# Minibinder variants against a Hyphomicrobiales two-component response regulator

The target was a two-component response regulator from Hyphomicrobiales.

Target sequence: MIATESGSAKPKILIVEDEPLISMMLEEMLLDAGCLVAGNAQNLREALPLAEAADFDLAILDLSLGSESSLPVAEVLARRERPFMFASGYGSTSLPVEHRDRIVLDKPFHFTALVKKLELALPGWVPPADL

Starting binder: SRRRKEAYFRVLPAFAGELEELIKARFREKEPGLSEEEVDRRAAHFNEGFLQIANYVGEVRPEAMADIDPDSDEQYKELFRRLLDEVLRRYVAR

In silico complex, binder last:
């Protein structure tokens, strides 16, 4: 891919996570990884408009949003060909067949694991040198 | 330093039970109508999230423990109490 003049533009990440402390931690981790937070949605009502229209490079979707599933958000993102990964305590084996190949970030999160998953999900992105 | 980080990750899990009791006390104070079963469940769930934040801080923010004597478990416990107070304050604000 052709490098831009800014070469190291910060990726914009959409977070879909209903647990406030998990969302809070993920925001901090993403900032420390050299990313920007494009949005933070705690439920489908907030997440679906952002998935349809917000400006972001990658979404991180918790599989469960309380009693609801984030799969409707995943469907929108897949249709729009927007990159995303799942966050889960159960791993990829709990995913529907159509998403079984998606990147999964296991809970509890570790910063090093997050950075490795971001590298996989964001081609051409280089993490900060001091990681 | 490596010694400070090692002590951090030794003391944090040993102190997790006391942190959960502090969280219970805060839920009782803030939501006095909760049953003890609800307090227990909510505090355990909250502590799970808090411990993830504390693990993150210890892993990547060495400045958080820069003044701490790595041989003083009590200084680490005080750090964890202050971190918990900060997280609780931000949680209430949301």
């Amino acid at each position: 891919m052709i490098a831009t003049e800014s070469g190291s533009a910060k990726p914009k990440i959409l977070i879909v996570e209903d647990e406030p402390l998990i969302s809070m931690m993920l925001e901090e981790m993403l900032l420390d990884a050299g990313c920007l937070v494009a949005g933070n949605a705690q439920n489908l009502r907030e997440a679906l408009p952002l998935a349809e229209a917000a400006d972001f490079d990658l979404a991180i979707l918790d599989l469960s949003l309380g009693s609801e599933s984030s799969l409707p958000v995943a469907e929108v993102l897949a249709r729009r060909e927007r990159p995303f990964m799942f966050a889960s305590g159960y791993g990829s084996t709990s995913l529907p067949v159509e998403h079984r190949d998606r990147i999964v970030l296991d809970k509890p999160f570790h910063f090093t694991a997050l950075v490795k998953k971001l590298e996989l999900a964001l081609p051409g992105w280089v993490p900060p040198a001091d990681l | 330093s490596r010694r400070r980080k090692e002590a951090y990750f030794r003391v944090l899990p040993a102190f997790a039970g006391e942190l959960e009791e502090l969280i219970k006390a805060r839920f009782r104070e803030k939501e006095p109508g909760l049953s003890e079963e609800e307090v227990d469940r909510r505090a355990a769930h909250f502590n799970e999230g808090f411990l993830q934040i504390a693990n993150y801080v210890g892993e990547v923010r060495p400045e958080a423990m820069a003044d701490i004597d790595p041989d003083s478990d009590e200084q680490y416990k005080e750090l964890f109490r202050r971190l918990l107070d900060e997280v609780l304050r931000r949680y209430v604000a949301r």

All structures and changes in binding described here were computed, not measured.

## Gly49Gln

Gly49, in the binder's second helix, only grazed target Leu21. With Gly49Gln, the complex was predicted to form more readily. The glutamine hydrogen-bonded to target Glu19 and lay against Leu21 and Ile22, probably filling space that glycine had left empty. The mutation was carried forward.

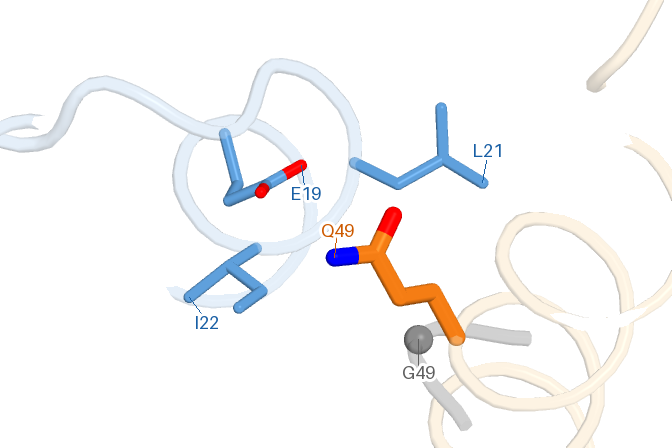
Gly49Gln near target Glu19, Leu21 and Ile22, with the old residue gray, the new one orange and the target's residues blue. Each close-up shows one of several predicted models, with close polar atoms joined by dashes; some don't hold up in repeat predictions, and the text doesn't count them.

## Phe50Lys

Next along helix 2, Phe50 also just brushed target Leu21. When Phe50Lys was introduced, the predicted complex was far weaker than with the best design so far. The variant could not be placed reliably, perhaps because the ring had supported the binder's own fold in a way a charged lysine could not. Phe50 stayed.

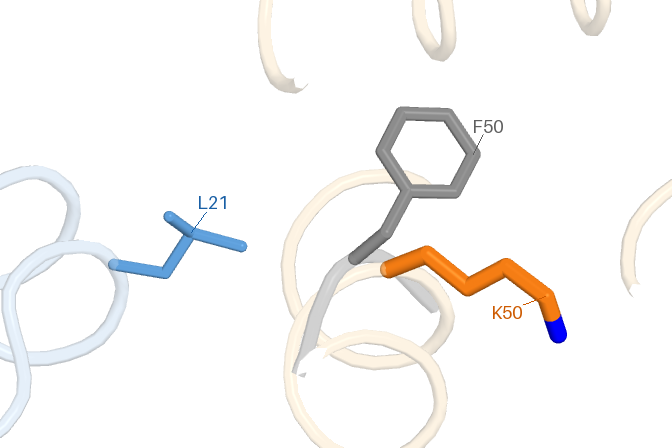
Phe50Lys laid onto the earlier design's pose, beside target Leu21.

## Arg61Tyr/Val87Trp

Binder loop residue Arg61 formed salt bridges with target Glu28 and Asp32, while Val87 in helix 3 touched target Leu21. With Arg61Tyr/Val87Trp, predicted binding weakened. The binder sat differently, with Tyr61 lacking a stable partner and Trp87 touching and hydrogen-bonding to target Glu19. Lost charge pairing or added bulk could have been responsible, and neither mutation was kept.

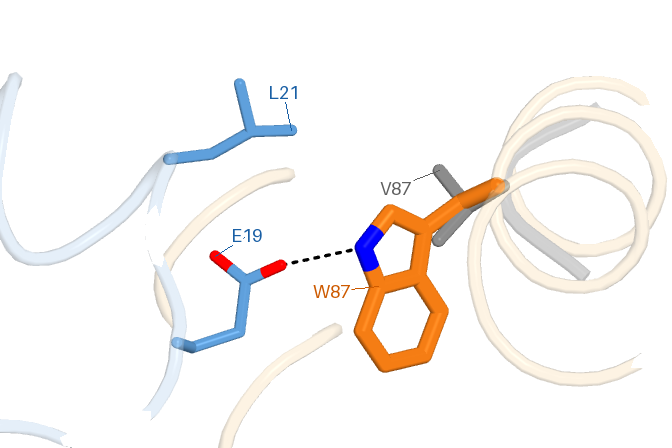
Val87Trp near target Glu19 and Leu21, with the old binder laid onto the new pose.

## Phe46Tyr/Tyr56Met

In helix 2, Phe46 rested against target Leu21, and Tyr56 touched target Met29 and Phe111 while hydrogen-bonding to Asp32. The Phe46Tyr/Tyr56Met mutant looked like a step backward in the prediction and was dropped. Met56 reached target Ile22, Met25, Leu26, Met29 and Phe109, but the binder shifted, and its positions 46, 49 and 87 all lost target Leu21. The new packing apparently did not repay what was given up.

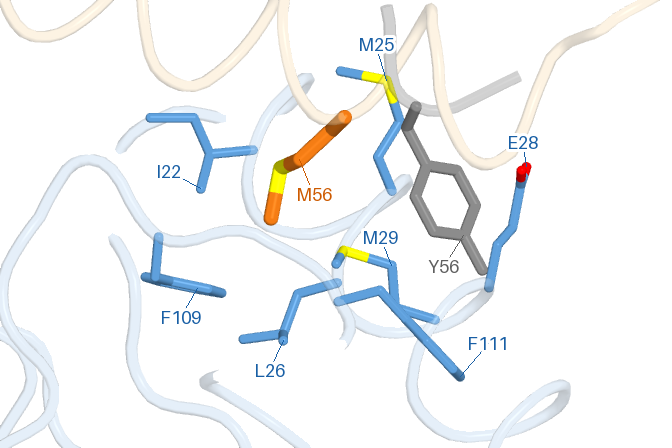
Tyr56Met among target residues including Met25, Met29, Phe109 and Phe111.

## Gln49Lys/Tyr56Trp

Binder Gln49 engaged target Glu19, Leu21 and Ile22, and Tyr56, two turns along, met target Met29, Asp32 and Phe111. After Gln49Lys/Tyr56Trp, the complex was expected to form far less readily. No dependable arrangement emerged, so contacts could not explain the loss or assign it to either mutation. Both were discarded.

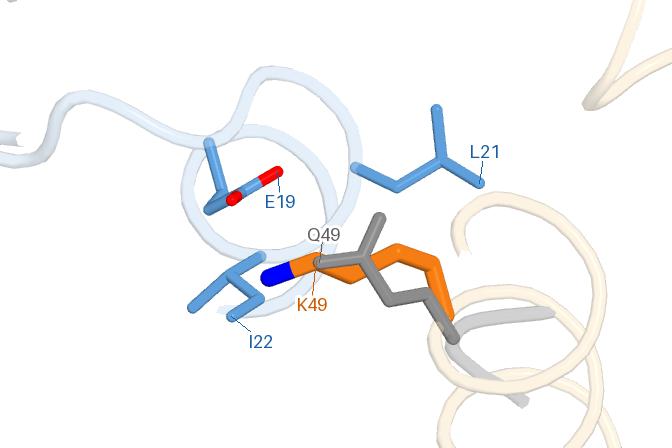
Gln49Lys laid onto the earlier design's pose, near target Glu19, Leu21 and Ile22.

## Leu88Trp

Leu88, in helix 3, had no lasting contact with the target. Once Leu88Trp was introduced, the modelled complex was far tighter, and this became the best design so far. The tryptophan had no lasting contact either, so the interface offered no explanation. The larger ring may have steadied the binder's helices.

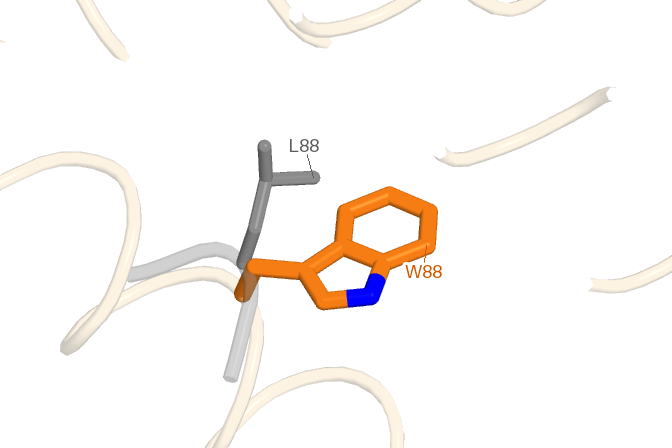
Leu88Trp, with no target residue close enough to draw.

## Gln49His

In the Trp88 design, Gln49 of helix 2 lay against target Glu19, Leu21 and Ile22. With Gln49His, predicted binding held about steady. Histidine kept Leu21 and Ile22 but not Glu19, suggesting that covering those two nonpolar residues was the position's main contribution. Glutamine was retained.

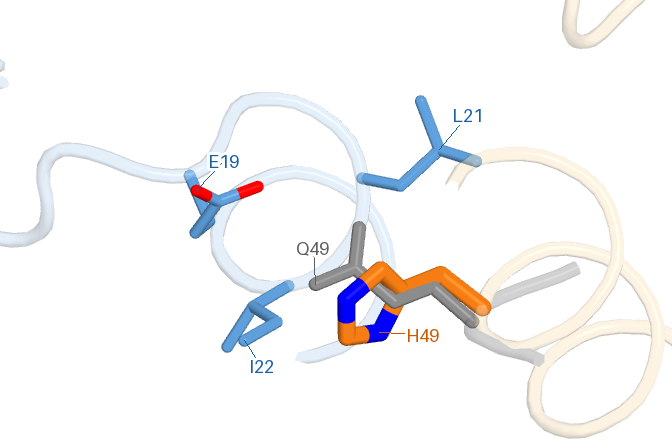
Gln49His beside target Glu19, Leu21 and Ile22.

## Val87Met

Val87 of helix 3 now touched both Leu21 and Met24 of the target. Frankly, the Val87Met mutant looked like a large step backward in the model. Methionine kept both partners and binder Glu86 gained target Met24, but binder Gln49 lost target Ile22, and binder Arg90 lost its salt bridge to Glu28. The longer side chain probably disturbed the surrounding fit, and valine stayed.

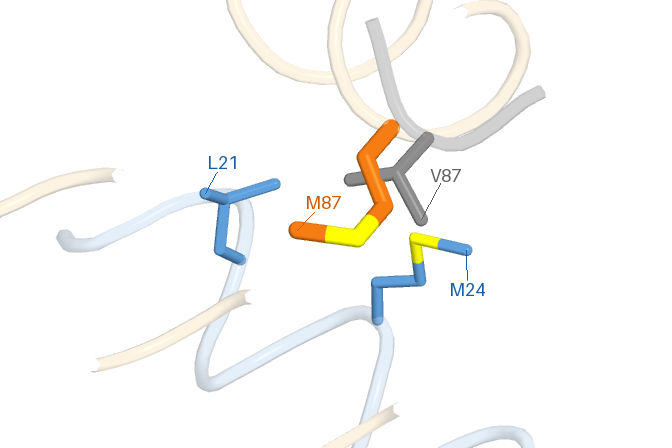
Val87Met against target Leu21 and Met24.

## Gln49Ala/Gln52Phe

On helix 2, Gln49 contacted target Glu19, Leu21 and Ile22, and Gln52 contacted target Met25 and Pro108. With Gln49Ala/Gln52Phe, the complex was predicted to form much less readily, and the pair was rejected. The binder's placement was uncertain. Alanine may have left a gap, or phenylalanine may have crowded its site.

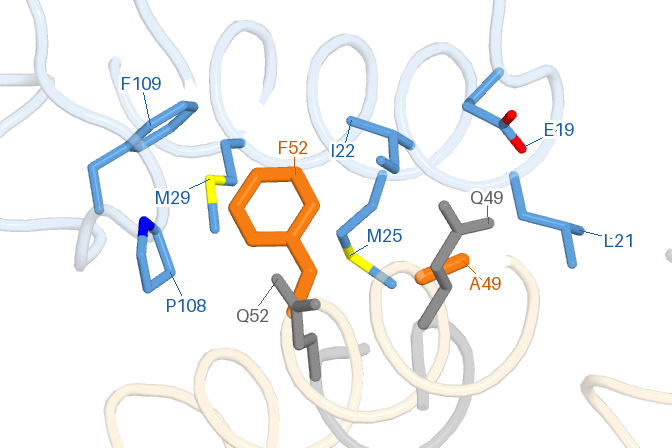
Gln49Ala/Gln52Phe with target residues including Glu19, Leu21, Ile22, Met25 and Pro108.

## Arg61His/Tyr76Phe

Arg61 in the binder's loop still paired with target Glu28 and Asp32, whereas Tyr76 in helix 3 had no consistent target partner. When Arg61His/Tyr76Phe was introduced, the computed complex was tighter, and both mutations were carried forward. His61 hydrogen-bonded to target Asp32, and Phe76 remained unengaged. The salt bridges thus seemed dispensable here, but the contacts did not explain the gain, and neither mutation could be credited alone.

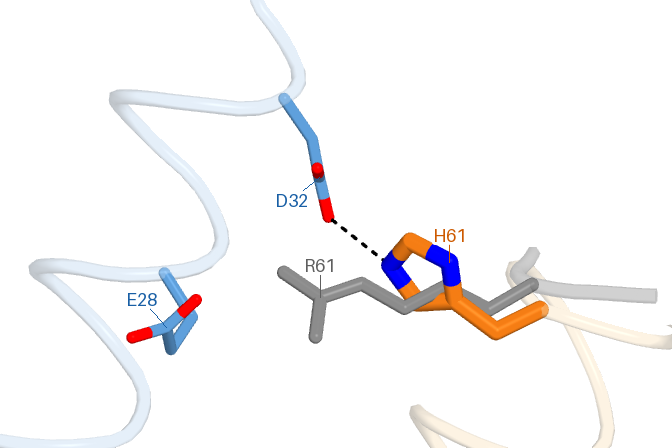
Arg61His near target Glu28 and Asp32.

## Phe46Trp/Tyr56Met

Phe46 of helix 2 leaned on target Leu21, while binder Tyr56 spanned target Met29, Phe111 and Asp32. With Phe46Trp/Tyr56Met, predicted binding weakened sharply, and neither was kept. No convincing binding geometry was found. Both variants containing Met56 had lost ground, plausibly for want of the tyrosine's hydrogen bond to Asp32, but both also enlarged residue 46.

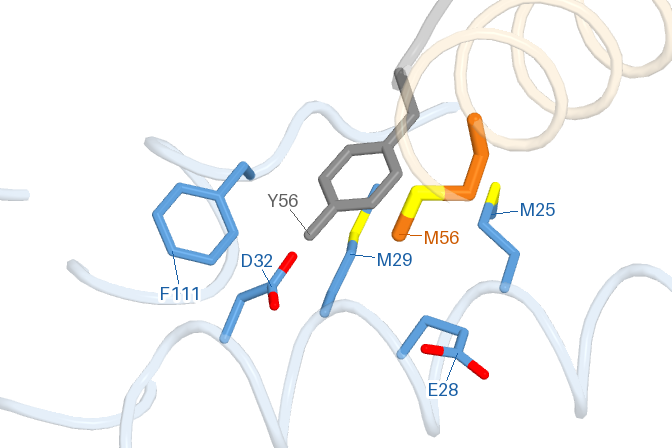
Tyr56Met near target Met25, Glu28, Met29, Asp32 and Phe111.

## Arg94Tyr

Arg94, at the binder's C-terminus, only skimmed target Pro20 and Gln42. Honestly, the Arg94Tyr mutant looked like a wash in the prediction. Tyrosine settled against both residues and hydrogen-bonded to target Ser23 and Asn40. The cost of ordering a loose chain end may have cancelled those gains, and Arg94 remained.

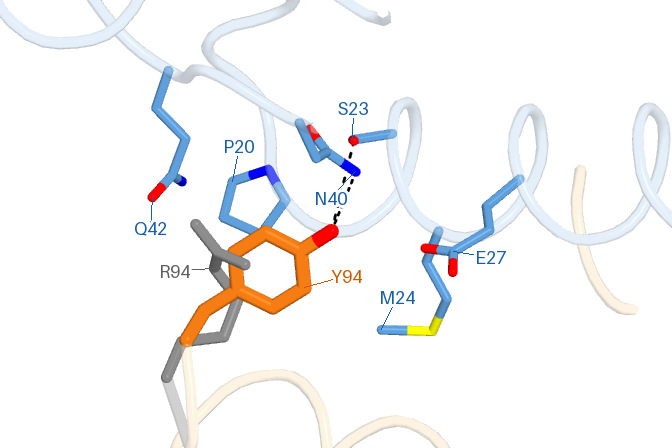
Arg94Tyr with target residues including Pro20, Ser23, Asn40 and Gln42.

## Tyr91Arg

Tyr91 in helix 3 covered target Pro20 and Leu21. After Tyr91Arg, the complex was expected to form less readily. Arginine reached the same residues, but a flexible, charged chain probably suited this nonpolar surface less well than a flat ring. Tyrosine was kept.

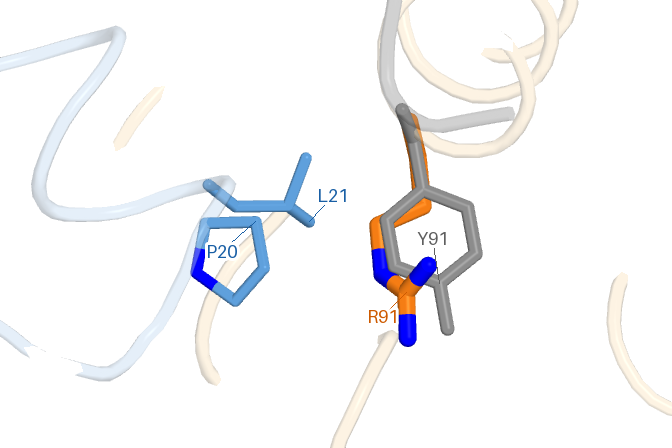
Tyr91Arg against target Pro20 and Leu21.

## Arg90Ile

Arg90, also in helix 3, lay along target Met24 and formed a salt bridge with Glu28. When Arg90Ile was introduced, the modelled complex was far weaker, so arginine stayed. Isoleucine touched target Leu21 and Met24 but could not pair with Glu28. With histidine at binder position 61, that acid was left without a salt bridge, a likely reason for the loss.

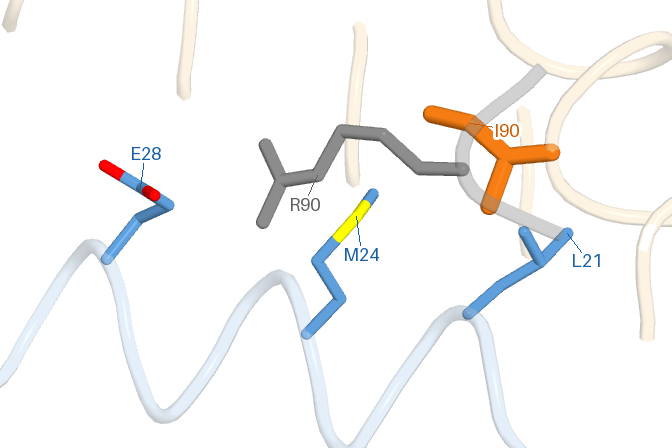
Arg90Ile near target Leu21, Met24 and Glu28.

## Gln52Leu/Tyr91Val

Gln52 in helix 2 met target Met25 and Pro108, and Tyr91 in helix 3 met target Pro20 and Leu21. With Gln52Leu/Tyr91Val, computed binding weakened greatly, and the pair was dropped. Leu52 added target Ile22, Lys107 and Phe109, while Val91 kept only Leu21. The binder shifted, bringing its Glu48 to target Gly89 and Tyr90 and its Asn55 to target His110. Meanwhile, its His45 and Gln49 lost their hydrogen bonds to target Glu19, and its Phe46 left Leu21. Those original contacts seemed worth more than the replacements.

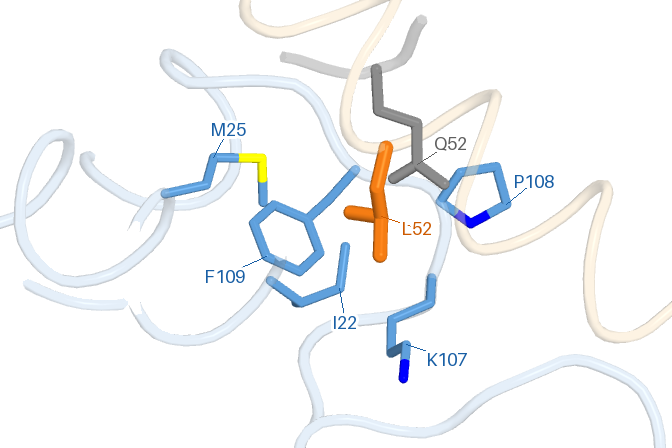
Gln52Leu among target Ile22, Met25, Lys107, Pro108 and Phe109.

## Gln52Val/His61Gly

Gln52 of helix 2 sat against target Met25 and Pro108, and His61 in the binder's loop hydrogen-bonded to target Asp32. The Gln52Val/His61Gly mutant looked like a major setback in the prediction and was not kept. Its position on the target was unresolved. Valine is a poor helix former and glycine has no side chain to offer Asp32, so either might have contributed.

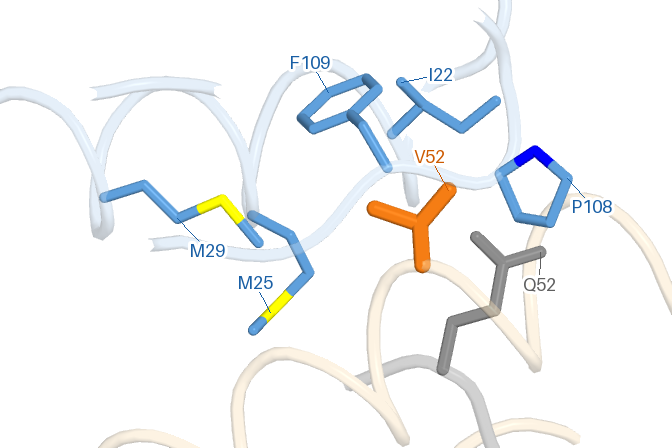
Gln52Val near target Ile22, Met25, Met29, Pro108 and Phe109.

## Ile68Val

Ile68, in a binder loop, made no persistent contact with the target. With Ile68Val, the complex was predicted to form about as readily. Valine made none either, so removing one carbon there presumably mattered little. Isoleucine stayed.

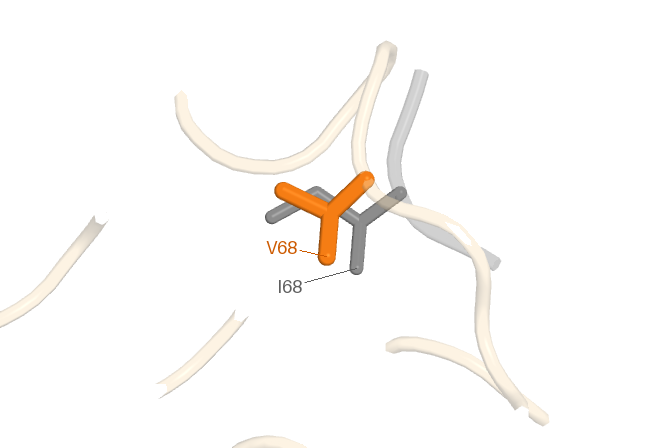
Ile68Val, with no target residue near enough to show.

## The best design and what the target favored

The best design overall carried Gly49Gln/Arg61His/Tyr76Phe/Leu88Trp. It was predicted to bind far better than the start, through a confidently modelled interface.

Final binder: SRRRKEAYFRVLPAFAGELEELIKARFREKEPGLSEEEVDRRAAHFNEQFLQIANYVGEVHPEAMADIDPDSDEQFKELFRRLLDEVWRRYVAR

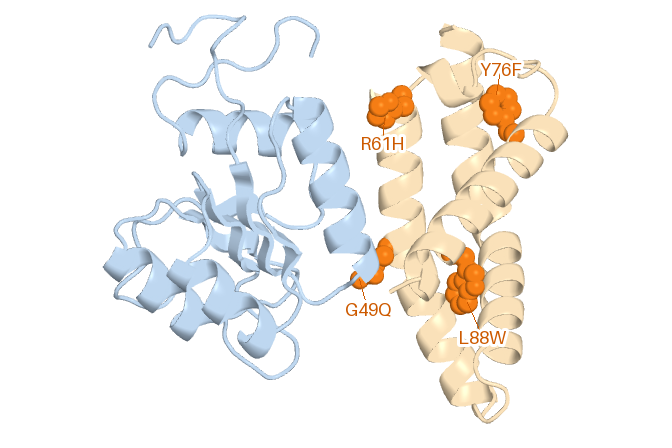
The final complex, with the target pale blue, the binder pale orange and side chains that differ from the start as orange spheres.

The predictions favored a binder that covered the target's nonpolar Pro20, Leu21, Ile22 and Met25. That meant aromatic rings at binder positions 46 and 91, isoleucine at 53, a compact valine at 87, and glutamine or histidine at 49. Binder Gln52, Tyr56 and Val60 extended the contact to target Pro108, Met29 and Phe111. Positions 46, 52 and 56 were changed only in pairs, and 53 and 60 never, so their preferences were less certain.

The models also favored polar partners for the target's acids: binder His45 and Gln49 for Glu19, Tyr56 and His61 for Asp32, and especially the positive Arg90 for Glu28. Binder Phe50 and Trp88 were preferred despite little or no direct contact. The predictions argued against lysine at 50, arginine at 91, a longer side chain at 87 and loss of the charge at 90. Nor did they reward new contacts that came with a shift away from target Glu19 or Leu21.